Side-chain recognition in an antibody Fv modelled against a DUF5915 domain

The target is a DUF5915 domain-containing protein from Actinomycetes: MASEAGATLALDLDLTPELRRAGLARDAIRLIQETRKNSGLEATDRIRLRYQPHREEAARALVEHRTLVADEVLATDCAEGTPTWPDAESFTDEPLGLTFGSAAHEVLAPGPERAPG

The starting binder is an antibody Fv: VH: EVQLQESGPSLVKPSQTLSLTCSVTGDSVTNDFWSWIRKFPGNKLEYMGYIDDDGNTYYHPSLKSRISITRDTSKNQYYLQLNSVTTEDTATYYCASSLGDVWGAGTTVTVSS VL: DIVLTQSPATLSVTPGDSVSLSCRASQSLDGDLHWYQQKSHESPRLLIKYVDALASGIPSRFSGSGSGTDFTLSINSVETEDFGMYFCQQTNKDPRTFGGGTKLEIK

Predicted structure:
């Protein structure tokens, strides 16, 4: 049976650094989508997002793919940094080396003052 | 907003241990990788090492035998210890986030007898 | 260790000039090249990360380019606040290293 040989050859090729970073970006999207779902957001709800890479490969992946990540998770404000919103939910994925925090875009306090950020 | 501030002695005698503290505000010391960098007279920068979010460390090989980076999560601080200093360790020492987007103001340490 | 060679050592310009600063690596980098500014009596400030990504809060007159061993920081229309030291840094291989710097000064 030769199917193993053909499939193994394709799978045994080393991923390029660019392909690995694209994979890291897809993993980040999946984790953020899970967080959206677990927070009860609708599929069309928008979020604000902050992320903190803890490994260089994750940092570079997010630089390369920030627009894709923001578009796929409907982030209207997506940047590297610490989330300062009081309703932010934070999640760390150690294998990916990434912490992110997100809050629903529509969190508007009916208070007298806006907090920075 | 994350802020870093170095503290410690400005003068250390040769053969002694240099000990510096970095105080972190606006983030937990366990939420990022934190580094020590020094600038020698003559504008030469050296990356000394970092402590990661699990408490594991990386050290520059030339310093490995005499450097230690540790943290105290209850005080939200991390530390540099450099043993057996010589006049060649005279520098401005910075704490910084490992990816370099946040730096302390720096502290100048002179090693002199 | 990867050696980063910056040139020129000093660059004298008039505000409004456009300039380019060079960083050359002793071996090829996989995009892990960053640029810092340091003014007198201040700490370094990250300008550009990963060759060409502008750091948060950095004016768009700064830009980065390059690949392999040759990298450039460009400043379009230098402003008086831009004078100071500029360092490149690589994080491609341990130990992480900095270039020797370029001093940007007023002519």
């Amino acid at each position: 049976m030769a199917s193993e040989a053909g499939a193994t050859l394709a799978l045994d090729l080393d991923l390029t650094p660019e392909l690995r970073r694209a994979g890291l970006a897809r993993d980040a999207i999946r984790l953020i989508q899970e967080t959206r779902k677990n927070s009860g957001l609708e599929a069309t709800d928008r979020i604000r997002l902050r992320y903190q890479p803890h490994r260089e490969e994750a940092a570079r992946a997010l630089v390369e793919h920030r627009t894709l990540v923001a578009d796929e998770v409907l982030a209207t404000d997506c940047a590297e940094g610490t989330p300062t919103w009081p309703d932010a939910e934070s999640f760390t994925d150690e294998p990916l080396g990434l912490t992110f925090g997100s809050a629903a875009h529509e969190v508007l306090a009916p208070g007298p003052e806006r907090a920075p950020g | 907003e994350v802020q870093l501030q170095e503290s410690g002695p400005s003068l250390v005698k040769p053969s002694q241990t240099l000990s510096l503290t970095c105080s972190v505000t606006g983030d937990s010391v366990t939420n990022d990788f934190w580094s020590w960098i020094r600038k020698f007279p003559g504008n030469k920068l050296e990356y000394m090492g970092y402590i990661d979010d699990d408490g594991n460390t990386y050290y520059h090989p030339s310093l490995k035998s005499r450097i230690s980076i540790t943290r105290d999560t209850s005080k939200n601080q991390y530390y540099l210890q450099l043993n057996s200093v010589t006049t060649e360790d005279t520098a401005t020492y910075y704490c910084a986030s490992s990816l370099g987007d946040v730096w302390g103001a720096g502290t100048t340490v002179t090693v002199s007898s | 260790d990867i050696v980063l060679t910056q040139s020129p050592a000093t660059l004298s310009v008039t505000p409004g000039d456009s300039v380019s600063l060079s960083c050359r690596a002793s071996q090829s980098l996989d995009g892990d090249l960053h640029w810092y500014q340091q003014k007198s009596h201040e700490s370094p400030r990250l300008l550009i990360k990963y060759v060409d990504a502008l750091a948060s809060g950095i004016p768009s007159r700064f830009s980065g380019s390059g690949s392999g061993t040759d990298f450039t920081l460009s400043i379009n229309s230098v402003e008086t606040e831009d004078f100071g030291m500029y360092f490149c840094q690589q994080t491609n291989k341990d130990p992480r290293t900095f270039g020797g710097g370029t001093k940007l000064e007023i002519k």

The site centres on a target helix bearing Glu56, Ala59, Arg60 and Val63, flanked by Pro53, His54 and Arg55 and by Glu80 on a strand. Binder residues are marked HC (heavy chain) or LC (light chain) and numbered sequentially along each chain, and unmarked residues are the target's. All structures and binding effects described here are computed, not measured. Each mutant is compared with the parent sequence, the best design up to that point.

The mutant combining HC Asp32→Glu, HC Ser98→Asp and LC Tyr50→His is predicted to be far less able to bind. LC Tyr50, in CDR-L2, lies against Ala59, Arg60 and Val63, and histidine offers them a smaller, more polar ring. HC Ser98 grazes Glu56, which could repel an aspartate. The mutant cannot be placed reliably, so these explanations are inferences.

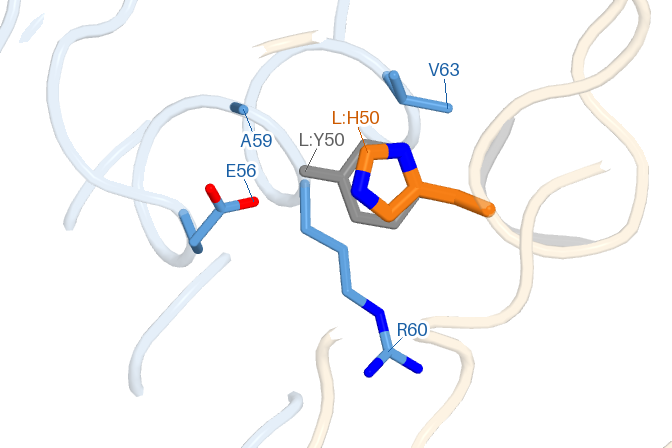
LC Tyr50→His, overlaid on the parent pose by Ala59, Arg60 and Val63, with the old side chain gray, the new one orange and target residues blue. Here and below, any dashes link polar atoms that lie close in one sampled model; a bond that most other predictions lack is treated as absent in the text.

With HC Phe33→Pro, LC Gly31→Lys and LC Tyr50→Leu, modelled binding is far inferior. No dependable complex emerges, but the mutant gives up the rings that meet His54 and the helix, and it adds a positive charge near Arg60.

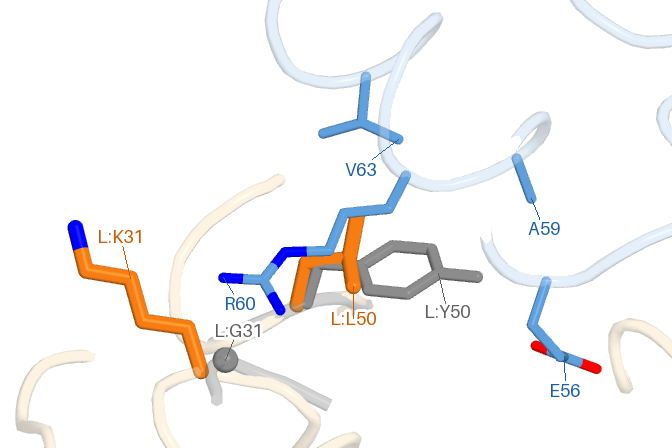
LC Tyr50→Leu and LC Gly31→Lys, overlaid on the parent pose by Ala59, Arg60 and Val63.

The predicted effect of HC Gly26→Pro, HC Asp27→Gln and HC Leu99→Ile is negative. HC Leu99, in CDR-H3, rests on Pro53, Glu56 and Ala59, while the other two positions make little or no contact. The new pose is uncertain, and proline straining CDR-H1 is as plausible a cause as a poor fit of isoleucine.

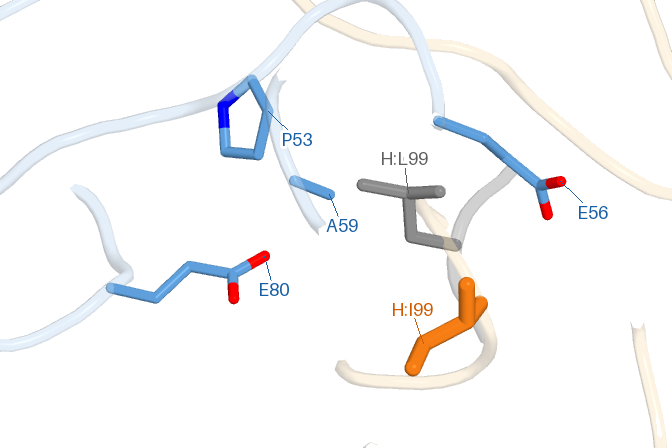
HC Leu99→Ile beside Pro53, Glu56 and Ala59.

Engineered into the parent sequence, HC Asp27→Arg, HC Leu99→Ser and LC Asp32→Ser greatly loosen predicted binding. The serines remove a nonpolar contact in CDR-H3 and the charge behind LC Asp32's salt bridge to Arg60. Either loss may explain why no clear pose forms.

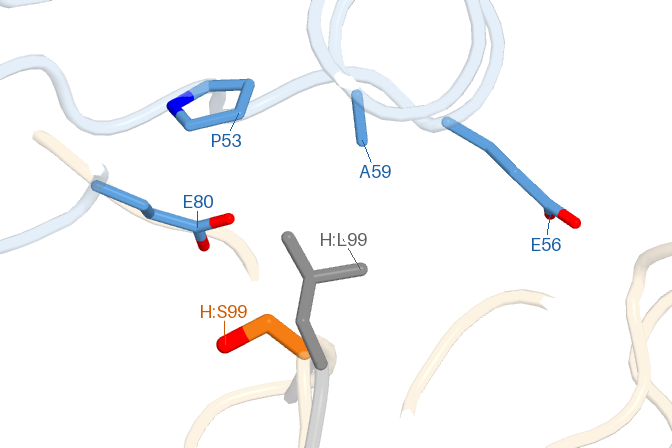
HC Leu99→Ser beside Pro53, Glu56 and Ala59.

After HC Asp101→Lys, LC Asp30→Asn and LC Asp32→Ser, the binder is expected to show a large loss in affinity. Lysine might relieve the repulsion between HC Asp101 and Glu80, but both CDR-L1 carboxylates that pair with Arg60 are gone, including the one that also reaches Arg21. The new contacts are unresolved.

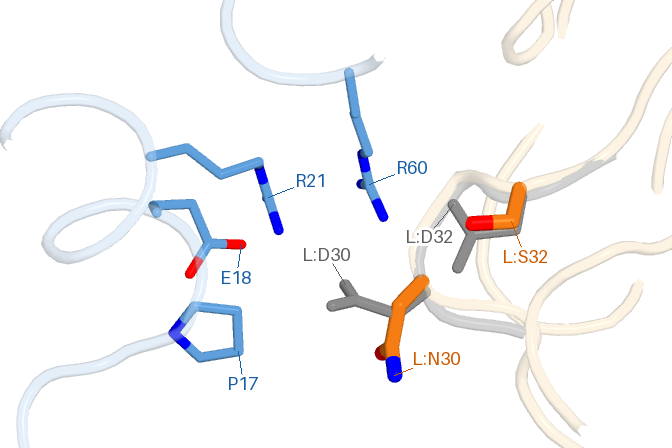
LC Asp30→Asn and LC Asp32→Ser, overlaid on the parent pose near Arg21 and Arg60.

For HC Phe33→Trp, HC Asp101→Arg and LC Asp30→Tyr, the predicted outlook is strongly negative. Tyrosine cannot keep the salt bridges of LC Asp30, and tryptophan may crowd His54, though the model is too uncertain to show this.

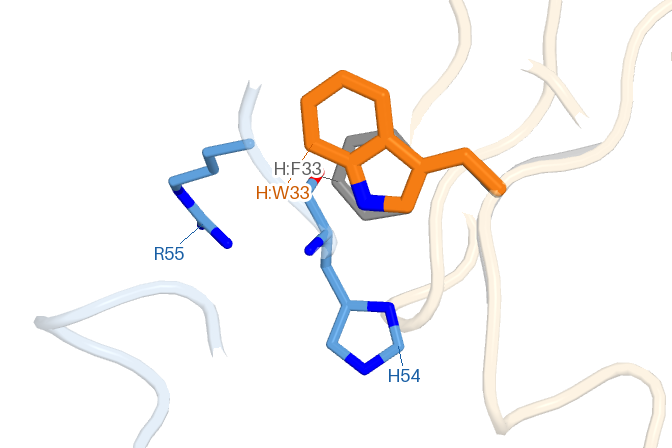
HC Phe33→Trp, overlaid on the parent pose by His54 and Arg55.

The mutant with HC Asp27→Glu, HC Asp101→Glu and LC Asp30→Thr is predicted to be less able to bind. Its placement is doubtful, but the glutamates conserve charge, leaving the lost pairing of LC Asp30 with Arg21 and Arg60 as one likely cost.

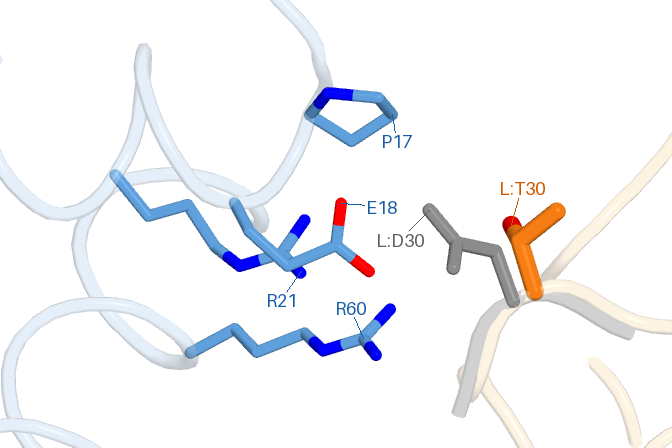
LC Asp30→Thr, overlaid on the parent pose near Arg21 and Arg60.

Set against the parent sequence, HC Ser98→His, HC Leu99→Trp and LC Ala53→Leu give far inferior computed binding. All three enlarge side chains already touching the target, two by Glu56 and one by Val63. Crowding could account for the lack of a trustworthy pose.

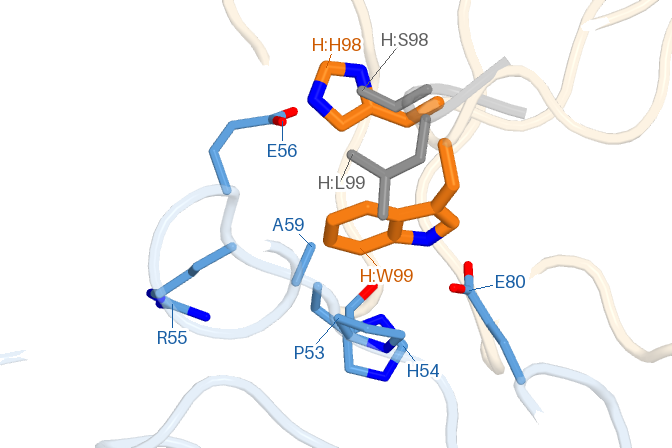
HC Leu99→Trp and HC Ser98→His, overlaid on the parent pose by Pro53, Glu56 and Ala59.

The modelled effect of HC Phe33→Leu, LC Asp32→Asn and LC Ala53→Trp is sharply negative. Leucine removes the ring from His54, asparagine neutralizes a partner of Arg60, and tryptophan puts bulk beside Val63. Their contributions cannot be separated, and the geometry is unsettled.

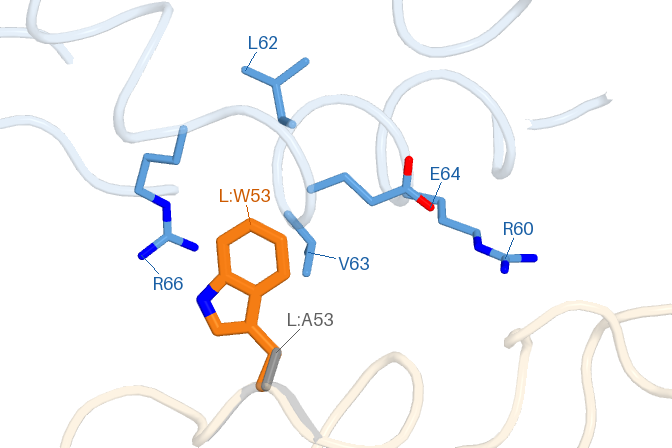
LC Ala53→Trp, overlaid on the parent pose near Val63 and Arg66.

Introducing HC Asp101→Gly, LC Asp30→Trp and LC Arg96→Gly loosens predicted binding severely. Besides the salt bridges of LC Asp30, this deletes the one from LC Arg96, in CDR-L3, to Glu56. No credible arrangement takes their place.

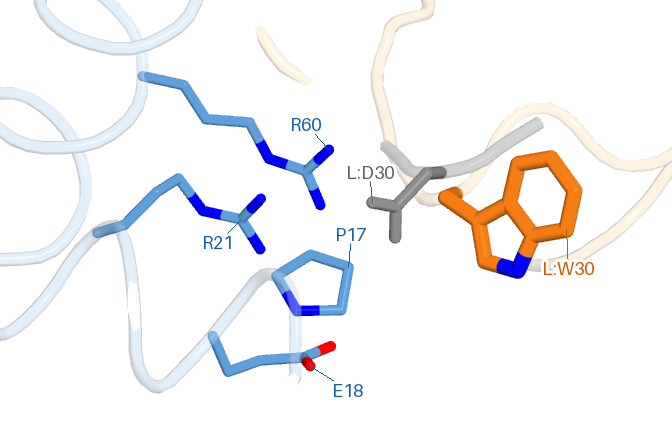
LC Asp30→Trp, overlaid on the parent pose near Arg21 and Arg60.

After HC Leu99→Trp, LC Gly31→Glu and LC Arg96→His, expected affinity falls steeply. Glutamate could complement Arg60, but a short, mostly neutral histidine is a poor partner for Glu56, and tryptophan may again overfill the CDR-H3 contact. The pose is indeterminate.

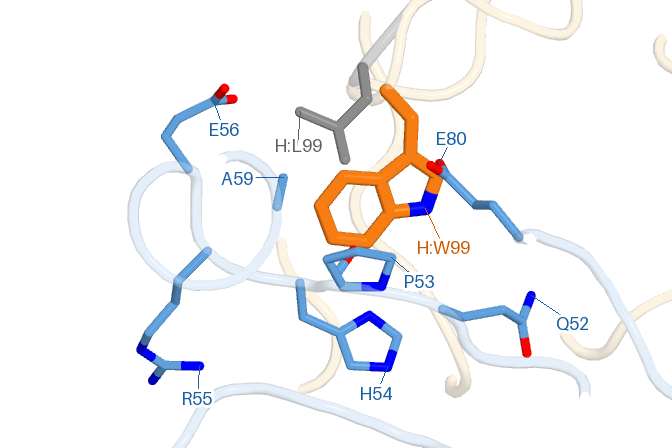
HC Leu99→Trp, overlaid on the parent pose by Pro53, Glu56 and Ala59.

For HC Asn31→Arg, HC Leu99→Val and LC Lys49→Arg, the predicted outlook is positive. The binder shifts, and HC Val99 meets His54, Arg55 and Glu56. LC Arg49, a framework residue, keeps the salt bridge to Glu80 and adds packing against it and Ala59. HC Arg31 trades a backbone hydrogen bond to His54 for contact with Thr92.

Elsewhere, HC Asp32 hydrogen-bonds to His54, HC Asp53 pairs with Arg55, and LC Ala53 settles on Val63. The smaller valine may permit this reseating, although no substitution is tested alone. The mutant becomes the parent sequence.

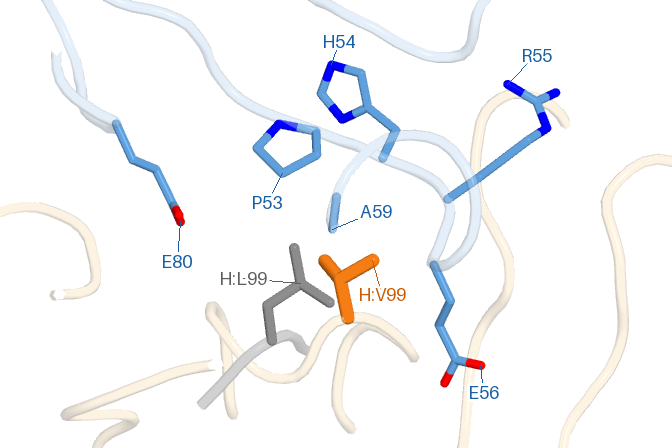
HC Leu99→Val beside Pro53, His54, Arg55 and Glu56.

The mutant with HC Phe33→Leu, LC Gly31→Ile and LC Ser56→Ala is predicted to be far better able to bind. LC Ile31 lies against Arg60 and Glu64, where glycine had no steady contact, plausibly covering the nonpolar stems of their side chains. LC Ala56 stays against Glu80 and adds a backbone hydrogen bond, and LC Asp52 gains a salt bridge to Arg66.

HC Leu33 only brushes Glu56, whereas phenylalanine rested on Arg55, and the heavy chain loses contacts with Thr92 and His54. The gain therefore seems to lie with the light chain. All three substitutions are carried forward.

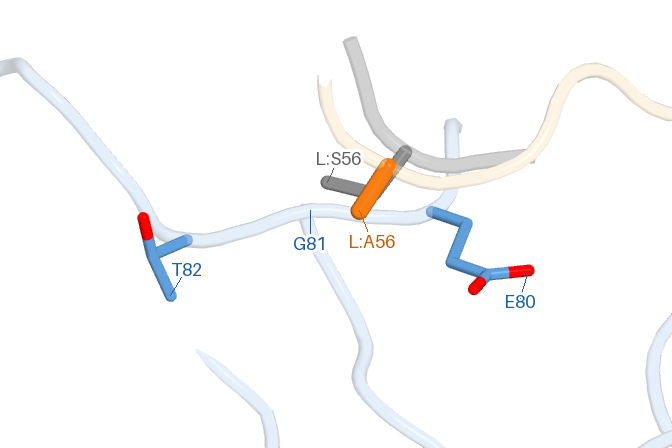
LC Ser56→Ala beside Glu80, Gly81 and Thr82.

With HC Asp32→Ala, LC Arg49→Lys and LC Tyr50→Asp, computed binding is far inferior to that of this new parent sequence. The pose moves, and LC Asp50 sits near the like-charged Glu80 instead of covering the helix. LC Lys49 touches Glu80 without a salt bridge, while HC Ala32 meets Gln52 in place of Arg55 and the Glu56 backbone. LC Ile31 and LC Ala53 lose their packing on Arg60 and Val63, which new heavy-chain contacts with His54 and Arg55 apparently cannot offset.

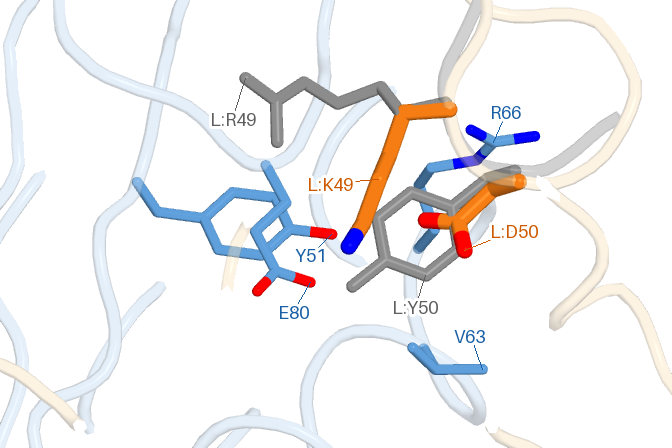
LC Tyr50→Asp and LC Arg49→Lys near Val63 and Glu80, with the parent binder overlaid on the new pose.

The predicted effect of HC Leu33→Phe, HC Tyr58→Ile and HC Asp101→Thr is positive. The restored ring packs against Glu56, and threonine removes a negative charge near Glu80, either of which could help. HC position 58 makes no steady contact before or after. HC Arg31 gains contact with Arg55, and HC Val99 with Pro53 and His54. This mutant becomes the parent sequence.

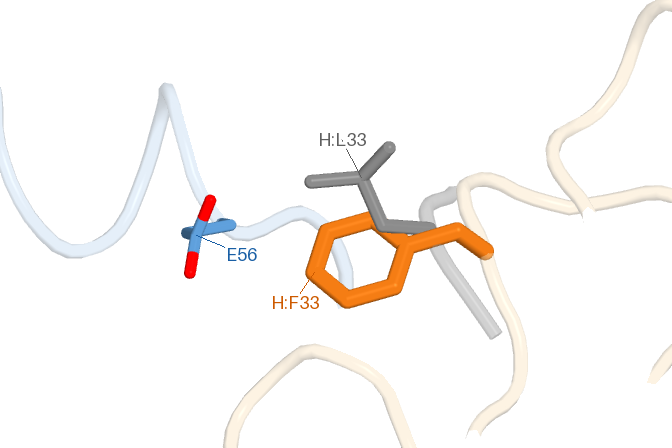
HC Leu33→Phe beside Glu56.

Engineered into that sequence, HC Arg31→Tyr, HC Ser98→Tyr and LC Ala56→Lys greatly loosen predicted binding. HC Arg31 packs on His54 and Arg55 and forms a salt bridge with Glu94 that tyrosine cannot keep. The second tyrosine may crowd the same loop, and any attraction of lysine to Glu80 seems insufficient. No reliable pose is available to check this.

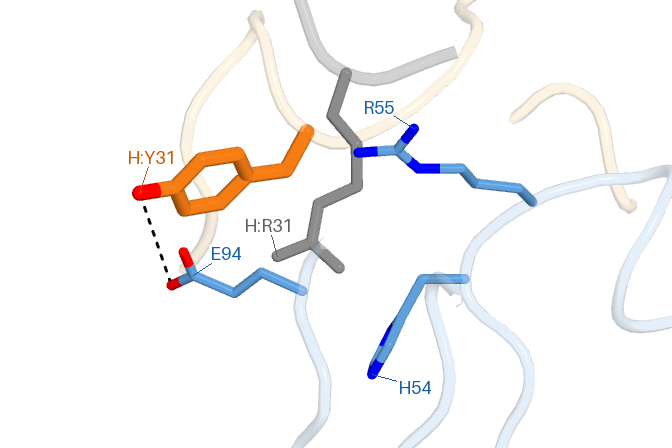
HC Arg31→Tyr beside His54, Arg55 and Glu94.

The best design thus carries HC Asn31→Arg, HC Tyr58→Ile, HC Leu99→Val, HC Asp101→Thr, LC Gly31→Ile, LC Lys49→Arg and LC Ser56→Ala. Its interface is modelled with confidence, and it is predicted to bind far better than the starting Fv.

Its sequence is: VH: EVQLQESGPSLVKPSQTLSLTCSVTGDSVTRDFWSWIRKFPGNKLEYMGYIDDDGNTIYHPSLKSRISITRDTSKNQYYLQLNSVTTEDTATYYCASSVGTVWGAGTTVTVSS VL: DIVLTQSPATLSVTPGDSVSLSCRASQSLDIDLHWYQQKSHESPRLLIRYVDALAAGIPSRFSGSGSGTDFTLSINSVETEDFGMYFCQQTNKDPRTFGGGTKLEIK

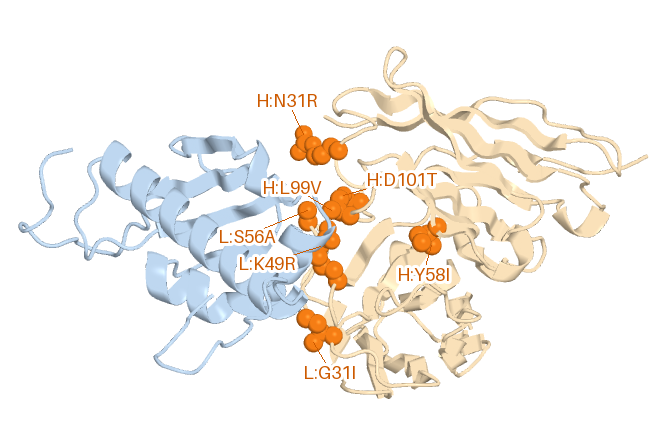
The final complex, with the target pale blue, the binder pale orange and side chains that differ from the start as orange spheres.

The predictions favor a binder that answers this site's charges one by one. Aspartates at LC 30 and 32 pair with Arg60, at LC 52 with Arg66, and at HC 53 with Arg55. Arginines at LC 96, LC 49 and HC 31 pair with Glu56, Glu80 and Glu94, and HC Asp32 hydrogen-bonds to the Glu56 backbone. Among these, the favored packing comes from LC Tyr50 across Ala59, Arg60 and Val63, LC Ile31 on Arg60, HC Phe33 on Glu56, a compact HC Val99 on Pro53 to Arg55, and alanines at LC 53 and 56.

The predictions disfavor neutralizing the partners of Arg60 or Glu56, replacing LC Tyr50, adding bulk at HC 98, HC 99 or LC 53, and placing acids near Glu80. Because every mutant changes several residues, these preferences are inferred from combinations.